# Substitutions in a minibinder against a Thalassococcus acetyltransferase

The starting design is a helical minibinder of 88 residues, set against a GNAT family acetyltransferase from Thalassococcus. All structures and binding outcomes here are computed predictions, and none comes from an assay.

Target sequence: MKQTCVDIAEEADLSAIAAMLATLNDLHARQIPSRFRSDVTVADLEGFLRDKLATGAQAVVYRTEGVARAYLLWLVDGRPGDVLRHPRKVATLDQIYVDPICRRRGVARRMIRFFEMQAQLAGCSEWVATHYAFNNASQSLLQGAGAASDFYRLAKRL

Starting design: VDEDEEDDELDESYRTLLKSIRDLYEEVDKLDDKKGFDKNPEEIEEDLARLERSLKDAKKNGSLSEEFLRVAIYSFEKIAKEFKALER

Predicted structure:
Amino acid sequence: MKQTCVDIAEEADLSAIAAMLATLNDLHARQIPSRFRSDVTVADLEGFLRDKLATGAQAVVYRTEGVARAYLLWLVDGRPGDVLRHPRKVATLDQIYVDPICRRRGVARRMIRFFEMQAQLAGCSEWVATHYAFNNASQSLLQGAGAASDFYRLAKRL
Amino acid sequence: VDEDEEDDELDESYRTLLKSIRDLYEEVDKLDDKKGFDKNPEEIEEDLARLERSLKDAKKNGSLSEEFLRVAIYSFEKIAKEFKALER
């Protein structure tokens, strides 16, 4: 029986997710080579993903014919607050990628809606995402999903 | 796609999950002792209460869907797994 296309990631999905992460990393490495390595193997990336999942990260996938073609990685951040701020439980959208062949089908938006349901059930009051300034595609996707700019990080090289 | 048949399946899944949540509440209440856990029984009860409220709100608001129930069942399974770890 064919599964729903958007679902929780399983062990069998990890090699496909690692290949997609390699593609995502190549984008960053071309833009900021001083910060992103270009010599990362698929095995390194699978280990990296397993470590994230073991420490609380969760993954959503979109599959066609049993093969993951997109993924979303997220985690719960408990923010305890202090004298100035309320405690909050925040869902951090860490990574999102859609295979180019699946673009323009609303796949990323479907994965974000799935993630939002997970975050609400986990007790999160909001979700946040961060992207590098050069990444206009991520900016457009996240704004289209209803996210608004919240703060800016500025950097100066020395 | 027959929305009436899907709604009947959604209602059955909703009732089954709600019963499972309430049954686990009773099991958690029976636990006298918390030893060597990162999470105590009261936190599990809070997670179950939040899940139950969210499930009932989705039903009331008409936002109960196959995807929502899939996520809710997964969330319940995580809580149940944490409870099993407490029993050890």
């Amino acid at each position: 029986m064919k599964q729903t296309c958007v679902d929780i990631a399983e062990e069998a999905d990890l090699s496909a997710i690692a290949a997609m992460l390699a593609t995502l990393n190549d984008l960053h490495a071309r833009q900021i080579p001083s910060r992103f390595r270009s010599d990362v193997t698929v095995a390194d990336l699978e280990g990296f993903l397993r470590d994230k999942l073991a420490t609380g990260a969760q993954a959503v996938v979109y599959r066609t014919e049993g093969v993951a073609r997109a993924y979303l990685l997220w985690l719960v951040d408990g923010r305890p607050g202090d004298v100035l701020r309320h405690p909050r439980k925040v869902a951090t959208l860490d990574q999102i990628y859609v295979d180019p062949i699946c673009r323009r089908r609303g796949v990323a938006r479907r994965m974000i809606r799935f993630f939002e349901m997970q975050a609400q059930l986990a007790g999160c009051s909001e979700w946040v995402a961060t992207h590098y300034a050069f990444n206009n595609a991520s900016q457009s996707l996240l704004q289209g999903a209803g996210a608004a700019s919240d703060f800016y990080r500025l950097a100066k090289r020395l | 796609v027959d929305e009436d048949e899907e709604d009947d399946e959604l209602d059955e899944s909703y009732r089954t999950l709600l019963k499972s949540i309430r049954d686990l509440y009773e099991e958690v209440d029976k636990l006298d002792d918390k030893k060597g856990f990162d999470k105590n029984p009261e936190e599990i009860e809070e997670d179950l209460a939040r899940l139950e409220r969210s499930l009932k709100d989705a039903k009331k608001n008409g936002s109960l869907s196959e995807e929502f129930l899939r996520v809710a069942i997964y969330s319940f399974e995580k809580i149940a797994k944490e409870f099993k770890a407490l029993e050890r």

The binder meets the target with its second and third helices. From helix 2, R50 rests against the target's A122 and G123, close to the like charge of target K89, and L51 lies on target L121. From helix 3, F68 covers target M117 and L121, while V71 sits among target F114, M117, Q118 and L121. Binder R70 and Y74 reach a strand near the target's N-terminus, where R70 forms a salt bridge with D7 and Y74 leans on I8.

Each trial makes one or more substitutions in the template, meaning the best design so far, and is compared with it.

## Trial 1: R70F

With R70F, affinity for the target will probably decrease. The arginine in helix 3 lies against target D7 and pairs with its charge. Phenylalanine offers that carboxylate no partner, which may be why the variant cannot be placed reliably on the target.

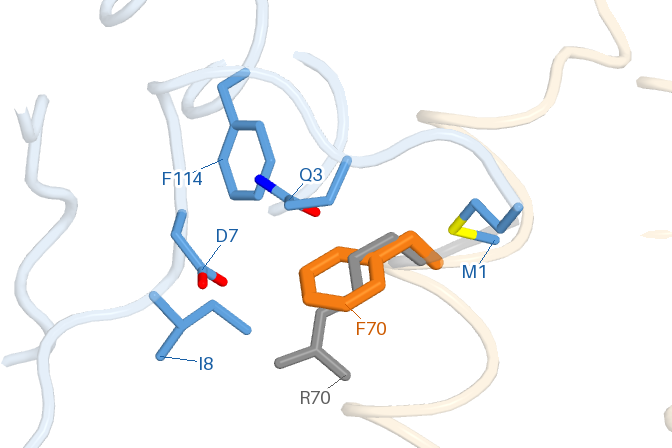
R70F near target D7, I8 and F114, with the old side chain gray, the new one orange and the target's residues blue. Each close-up shows one of several predicted models, with close polar atoms joined by dashes; a bond that most other predictions lack is treated as absent in the text.

## Trial 2: E3P

E3P probably leaves the binder holding the target about as tightly as before. Position 3 is at the start of helix 1, and neither glutamate nor proline keeps up any contact with the target. The starting design remains the template.

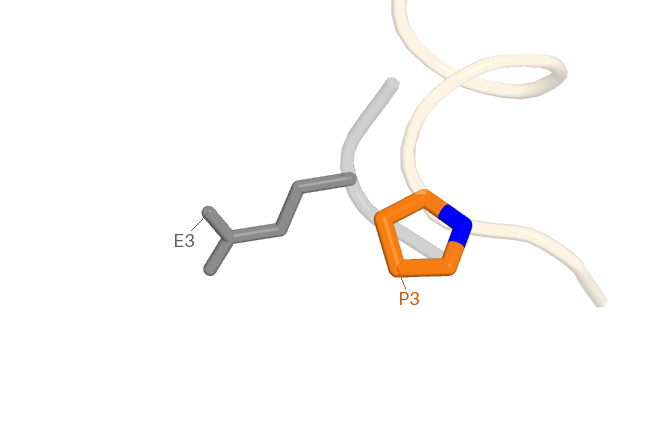
E3P, with the old binder laid onto the new pose and no target residue close enough to draw.

## Trial 3: F68H, R70M, Y74V

F68H, R70M and Y74V together give a binder predicted to be looser than the template. Three contacts of helix 3 change at once: the phenyl ring on target M117 and L121 becomes more polar, the charge facing target D7 disappears, and the side chain on target I8 shrinks. No dependable pose emerges, and the loss cannot be assigned to any one substitution.

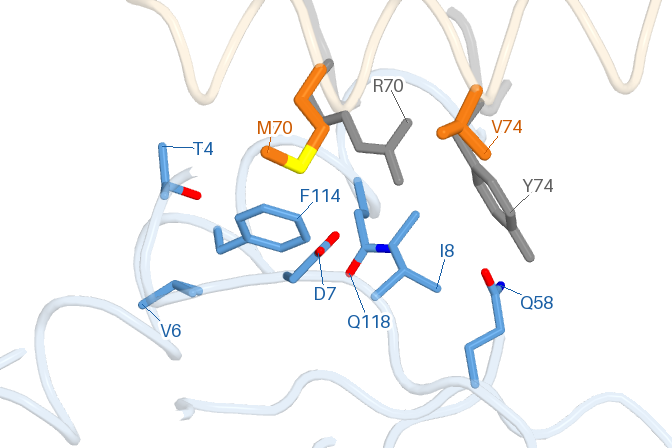
R70M and Y74V, with target residues including D7, I8 and F114.

## Trial 4: L51M, R70E, A72R

Per the model, combining L51M, R70E and A72R probably lowers affinity. In the template, L51 rests on target L121 and A72 only grazes it. The variant's placement is uncertain. An acid facing target D7 could repel it, and a bulky arginine could sit poorly by L121, but the trial does not separate these effects.

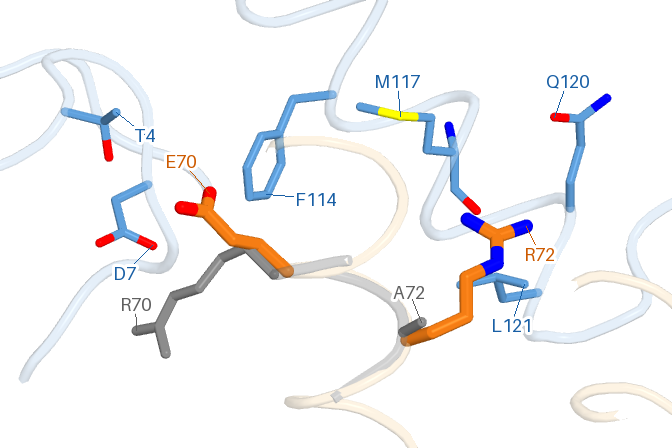
R70E and A72R near target D7, M117 and L121, with the variant laid onto the earlier design's pose.

## Trial 5: S54M

S54M may make the binder more potent at binding the target, by the model's estimate. The serine in helix 2 hardly reaches target L121, whereas methionine lies against both Q120 and L121. Its long, flexible, nonpolar side chain plausibly covers surface that serine leaves open. Binder E66 also gains contact with target K2. This variant becomes the template.

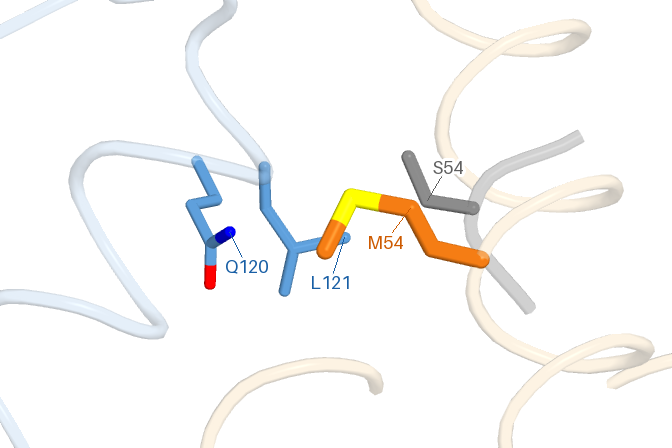
S54M beside target Q120 and L121.

## Trial 6: R50Y, M54Y, F68V

For R50Y, M54Y and F68V, the predicted call is reduced binding. The binder adopts a different pose. In the template, R50 hydrogen-bonds to the backbone of target L121 and touches L121 and G123, while Y50 lies among target I8, F114, M117, Q118 and L121. Y54 takes over the bond to L121 but lacks methionine's contact with target Q120, and V68 loses target M117. The tyrosines' new contacts apparently do not make up for the arrangement they replace.

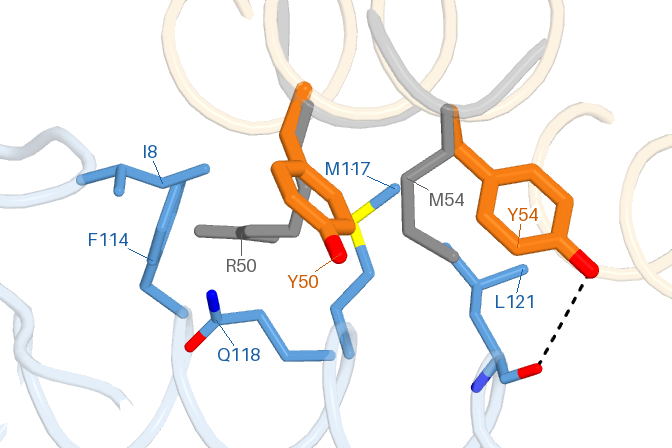
R50Y and M54Y near target F114, M117 and L121, with the old binder laid onto the new pose.

## Trial 7: M54T

With M54T, affinity will probably fall sharply. The methionine that spans target Q120 and L121 is gone, and the complex has no reliable pose. Threonine is probably too short to cover that surface, and its branching near the backbone also suits a helix less well.

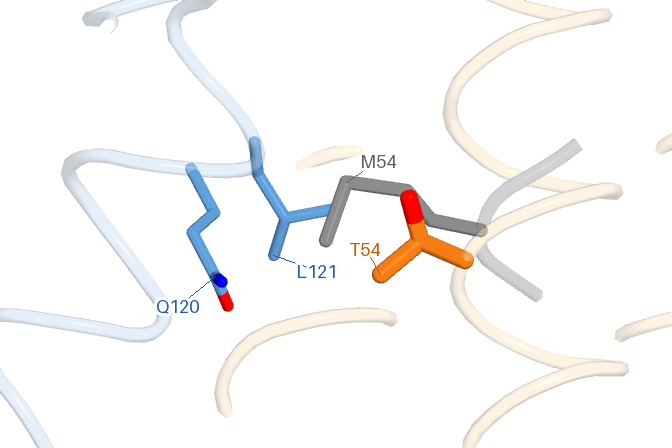
M54T beside target Q120 and L121.

## Trial 8: E67D

E67D probably leaves the binder holding the target more tightly. The glutamate in helix 3 touches target T4 and forms a salt bridge with target R110. Aspartate keeps the bridge and contacts target F114 in place of T4. The shorter acid may let this part of the binder settle closer to the target's helix. The substitution is carried forward.

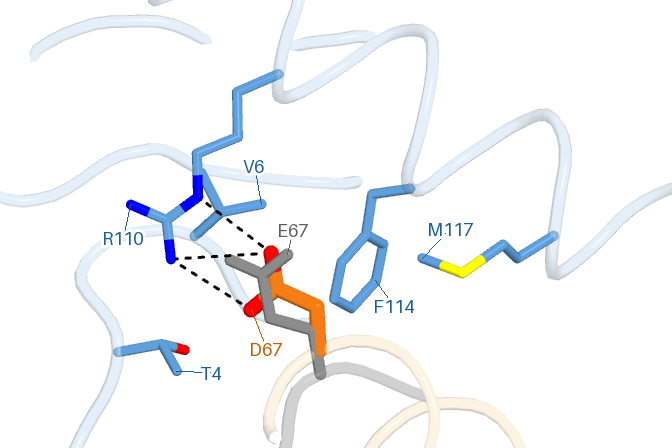
E67D among target T4, R110 and F114.

## Trial 9: N40G, V71A, Y74H

The variant with N40G, V71A and Y74H is predicted to be a looser binder than the template. Loop position 40 is clear of the target either way. A71 keeps only target F114, giving up M117 and Q118, while binder L51 loses target L121 and D67 loses target F114.

H74 stays on target I8 and adds a hydrogen bond to target D7. Binder E66 gains a salt bridge with target K2, and R70 a hydrogen bond to the backbone of target V6. The lost nonpolar contacts may outweigh these polar gains.

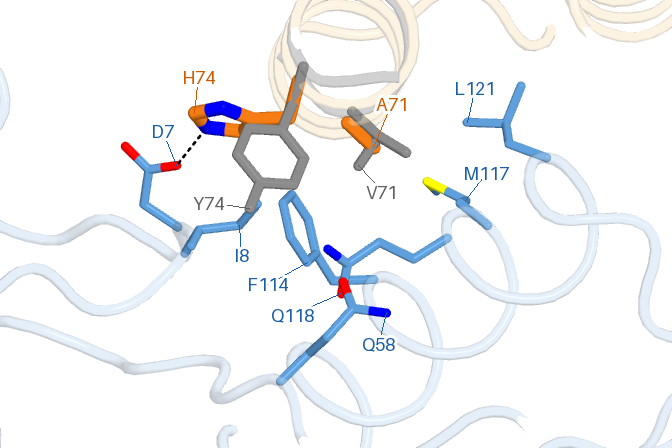
V71A and Y74H, with target residues including D7, I8, F114 and M117.

## Trial 10: E6D, V71L, A72L

Per the model, E6D, V71L and A72L together probably lower affinity a great deal. Binder E6, in helix 1, has no lasting target contact. The other two substitutions add bulk where V71 already meets target F114, M117 and Q118 and where A72 skims target L121. Crowding is a reasonable guess, but the variant cannot be placed with enough certainty to show it.

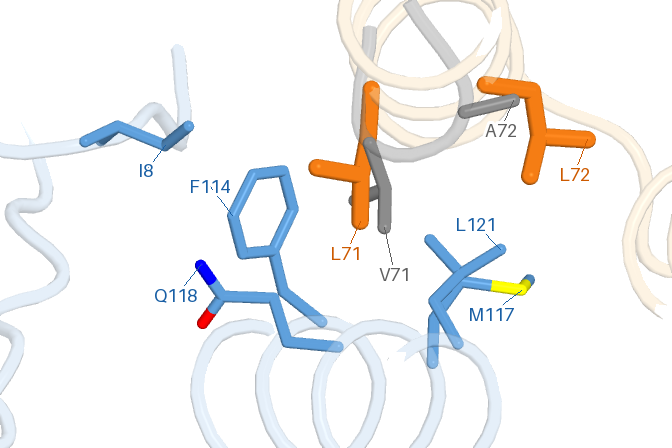
V71L and A72L near target F114, M117, Q118 and L121.

## Trial 11: I44A, S63E, Y74H

I44A, S63E and Y74H may together make the binder more potent, the model suggests. Neither position 44 in helix 2 nor loop position 63 holds a steady target contact before or after. Histidine keeps tyrosine's contact with target I8 and adds a hydrogen bond to target D7. As in trial 9, E66 pairs with target K2 and R70 bonds to the backbone of target V6, but here V71 is intact.

A firmer polar hold on the target's N-terminal region could explain the gain, although no trial tests Y74H alone. All three substitutions enter the template.

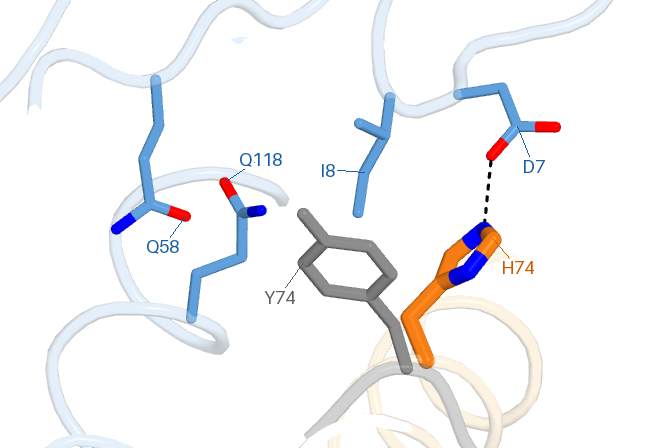
Y74H near target D7, I8 and Q118.

## Trial 12: V71A

For V71A alone, the predicted call is weaker binding. Valine touches target F114, M117 and Q118, while alanine reaches only F114. Removing two methyl groups probably leaves a gap in the middle of the interface, which could also account for the result of trial 9.

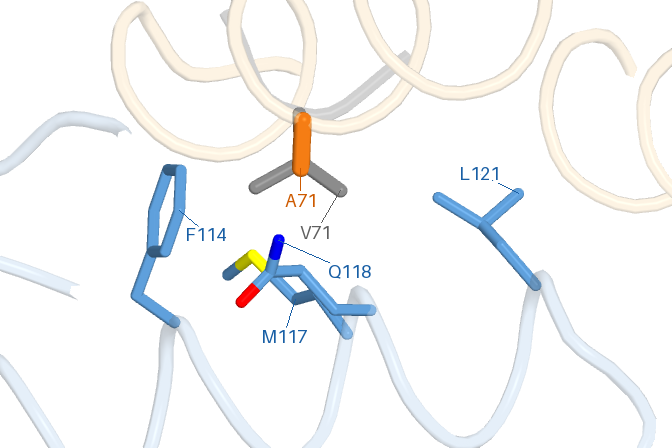
V71A facing target F114, M117 and Q118.

## Trial 13: F68D, V71A, E87M

With F68D, V71A and E87M, affinity will probably drop steeply. D68 remains against target M117 and forms a salt bridge with target R113, whose contacts now include a backbone hydrogen bond with binder E63. A71 loses target Q118, and D67 shifts from target F114 to V6. Position 87, near the binder's end, stays clear of the target. The new polar links seem a poor exchange for two hydrophobic side chains.

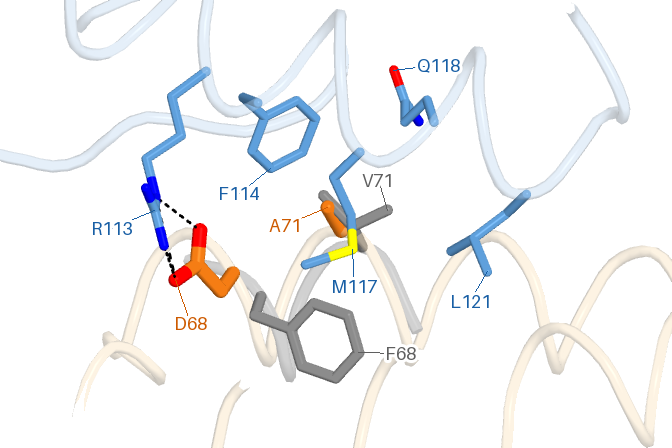
V71A and F68D near target R113, F114 and M117.

## Trial 14: D67P

D67P probably leaves the binder holding the target far less tightly. Proline gives up the salt bridge with target R110 and only brushes target F114 and M117. Binder R70 and V71 pick up target T4 and L121 respectively, but L51, E66 and R70 lose close contact with target L121, K2 and D7. The missing charge is a likely cause, and proline's rigid backbone may add to the disturbance.

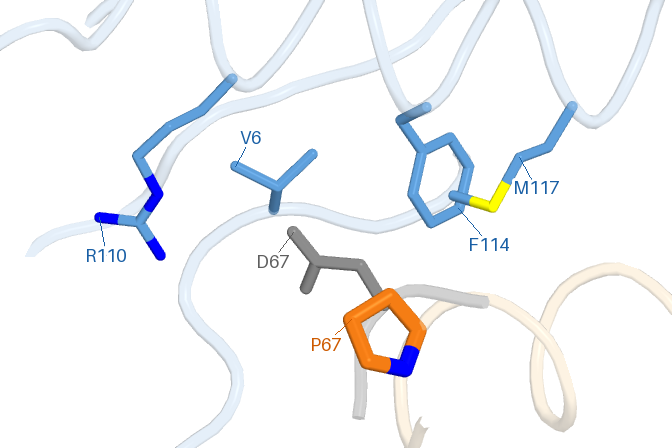
D67P near target R110, F114 and M117.

## Trial 15: S75V

S75V gives a binder predicted to be much looser than the template. The serine in helix 3 is only in marginal contact with target L121, and valine presses against it. However, binder L51 loses that same leucine, and E66 loses its contact and salt bridge with target K2. The branched side chain may act as a wedge, gaining one contact while displacing others.

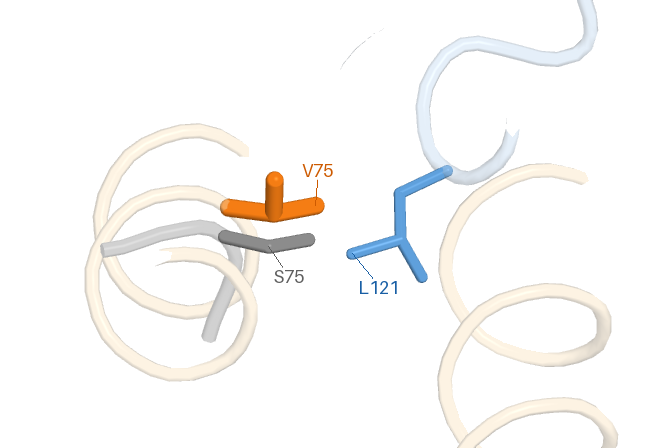
S75V beside target L121.

## Trial 16: F68D

Per the model, F68D on its own probably lowers affinity greatly. Aspartate still touches target M117, and both it and binder E63 form salt bridges with target R113. Binder M54 gains target M117 and D67 gains target V6, but D67 and R70 both leave target F114. A carboxylate is probably a poor replacement for an aromatic ring against methionine, even with an arginine nearby. This substitution alone is enough for a large loss like that of trial 13.

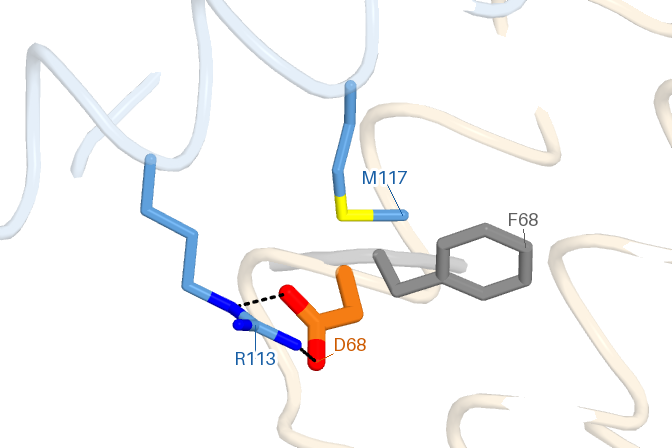
F68D beside target R113 and M117.

## Trial 17: D67S

D67S is expected to make the binder far less potent at binding the target. Serine has no salt bridge with target R110 and only skims target T4, F114 and M117. Although V71 gains target L121, R70 loses target F114 and its bond to the V6 backbone, and H74 loses its bond to target D7. Since serine lacks proline's backbone restriction, the two results together point to the lost acid.

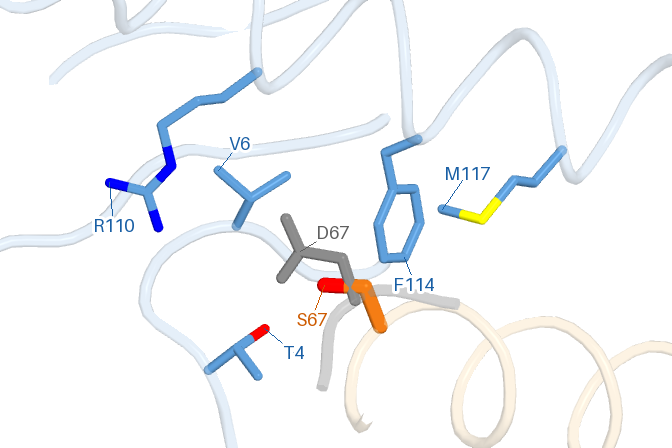
D67S near target T4, R110 and F114.

## Trial 18: R50I, E66D, D67R

For R50I, E66D and D67R, the predicted call is reduced binding. The pose changes, with I50 lying on target F114 and M117 where R50 had held target L121 and G123. D66 has none of glutamate's hold on target K2, and R67 hydrogen-bonds to the backbone of target L121 in place of the bridge to R110. Putting a positive charge opposite R110 could favor this rearrangement, but the three effects are not separated.

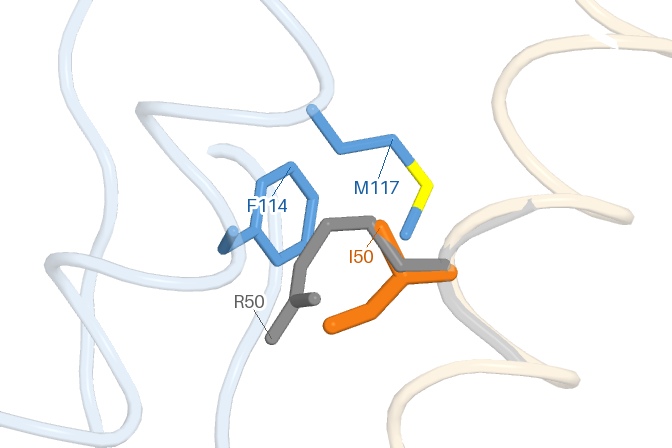
R50I near target F114 and M117, with the old binder laid onto the new pose.

## The final design

The best design overall comes from trial 11 and carries I44A, S54M, S63E, E67D and Y74H. It is predicted to bind far better than the starting design, and its interface is modelled with confidence.

Final design: VDEDEEDDELDESYRTLLKSIRDLYEEVDKLDDKKGFDKNPEEAEEDLARLERMLKDAKKNGELSEDFLRVAIHSFEKIAKEFKALER

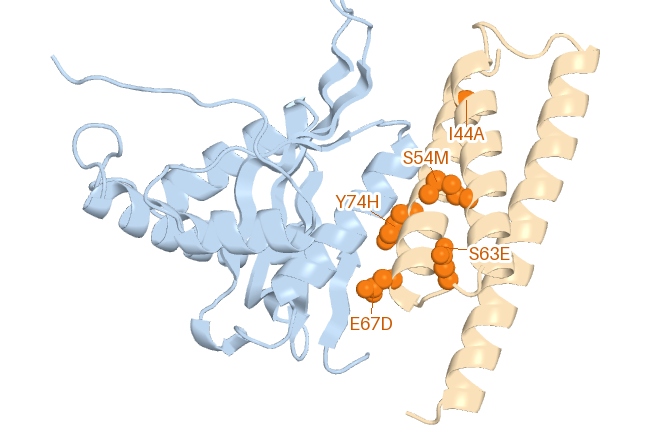
The whole final complex, with the target pale blue, the binder pale orange and the side chains that differ from the start as orange spheres.

## What this target wants from a binder

The predictions favor nonpolar cover for the target helix that carries F114, M117 and L121. The binder supplies it with valine at 71, phenylalanine at 68, leucine at 51 and a long methionine at 54, which also reaches target Q120.

Around that patch, they favor matched polar groups. Position 67 needs an acid for target R110, with aspartate preferred to glutamate, and position 70 does best with arginine for target D7 and the V6 backbone. The best design also has H74 bonding to target D7, E66 pairing with target K2 and R50 bonding to the backbone of target L121, though none of these three is tested alone.

The predictions argue against shrinking 54 or 71, removing the charge at 67 or 70, and putting an acid at 68, even though it makes a salt bridge. They also argue against adding bulk at 75, and possibly at 71 and 72. A new contact appears to help most when the existing ones stay in place.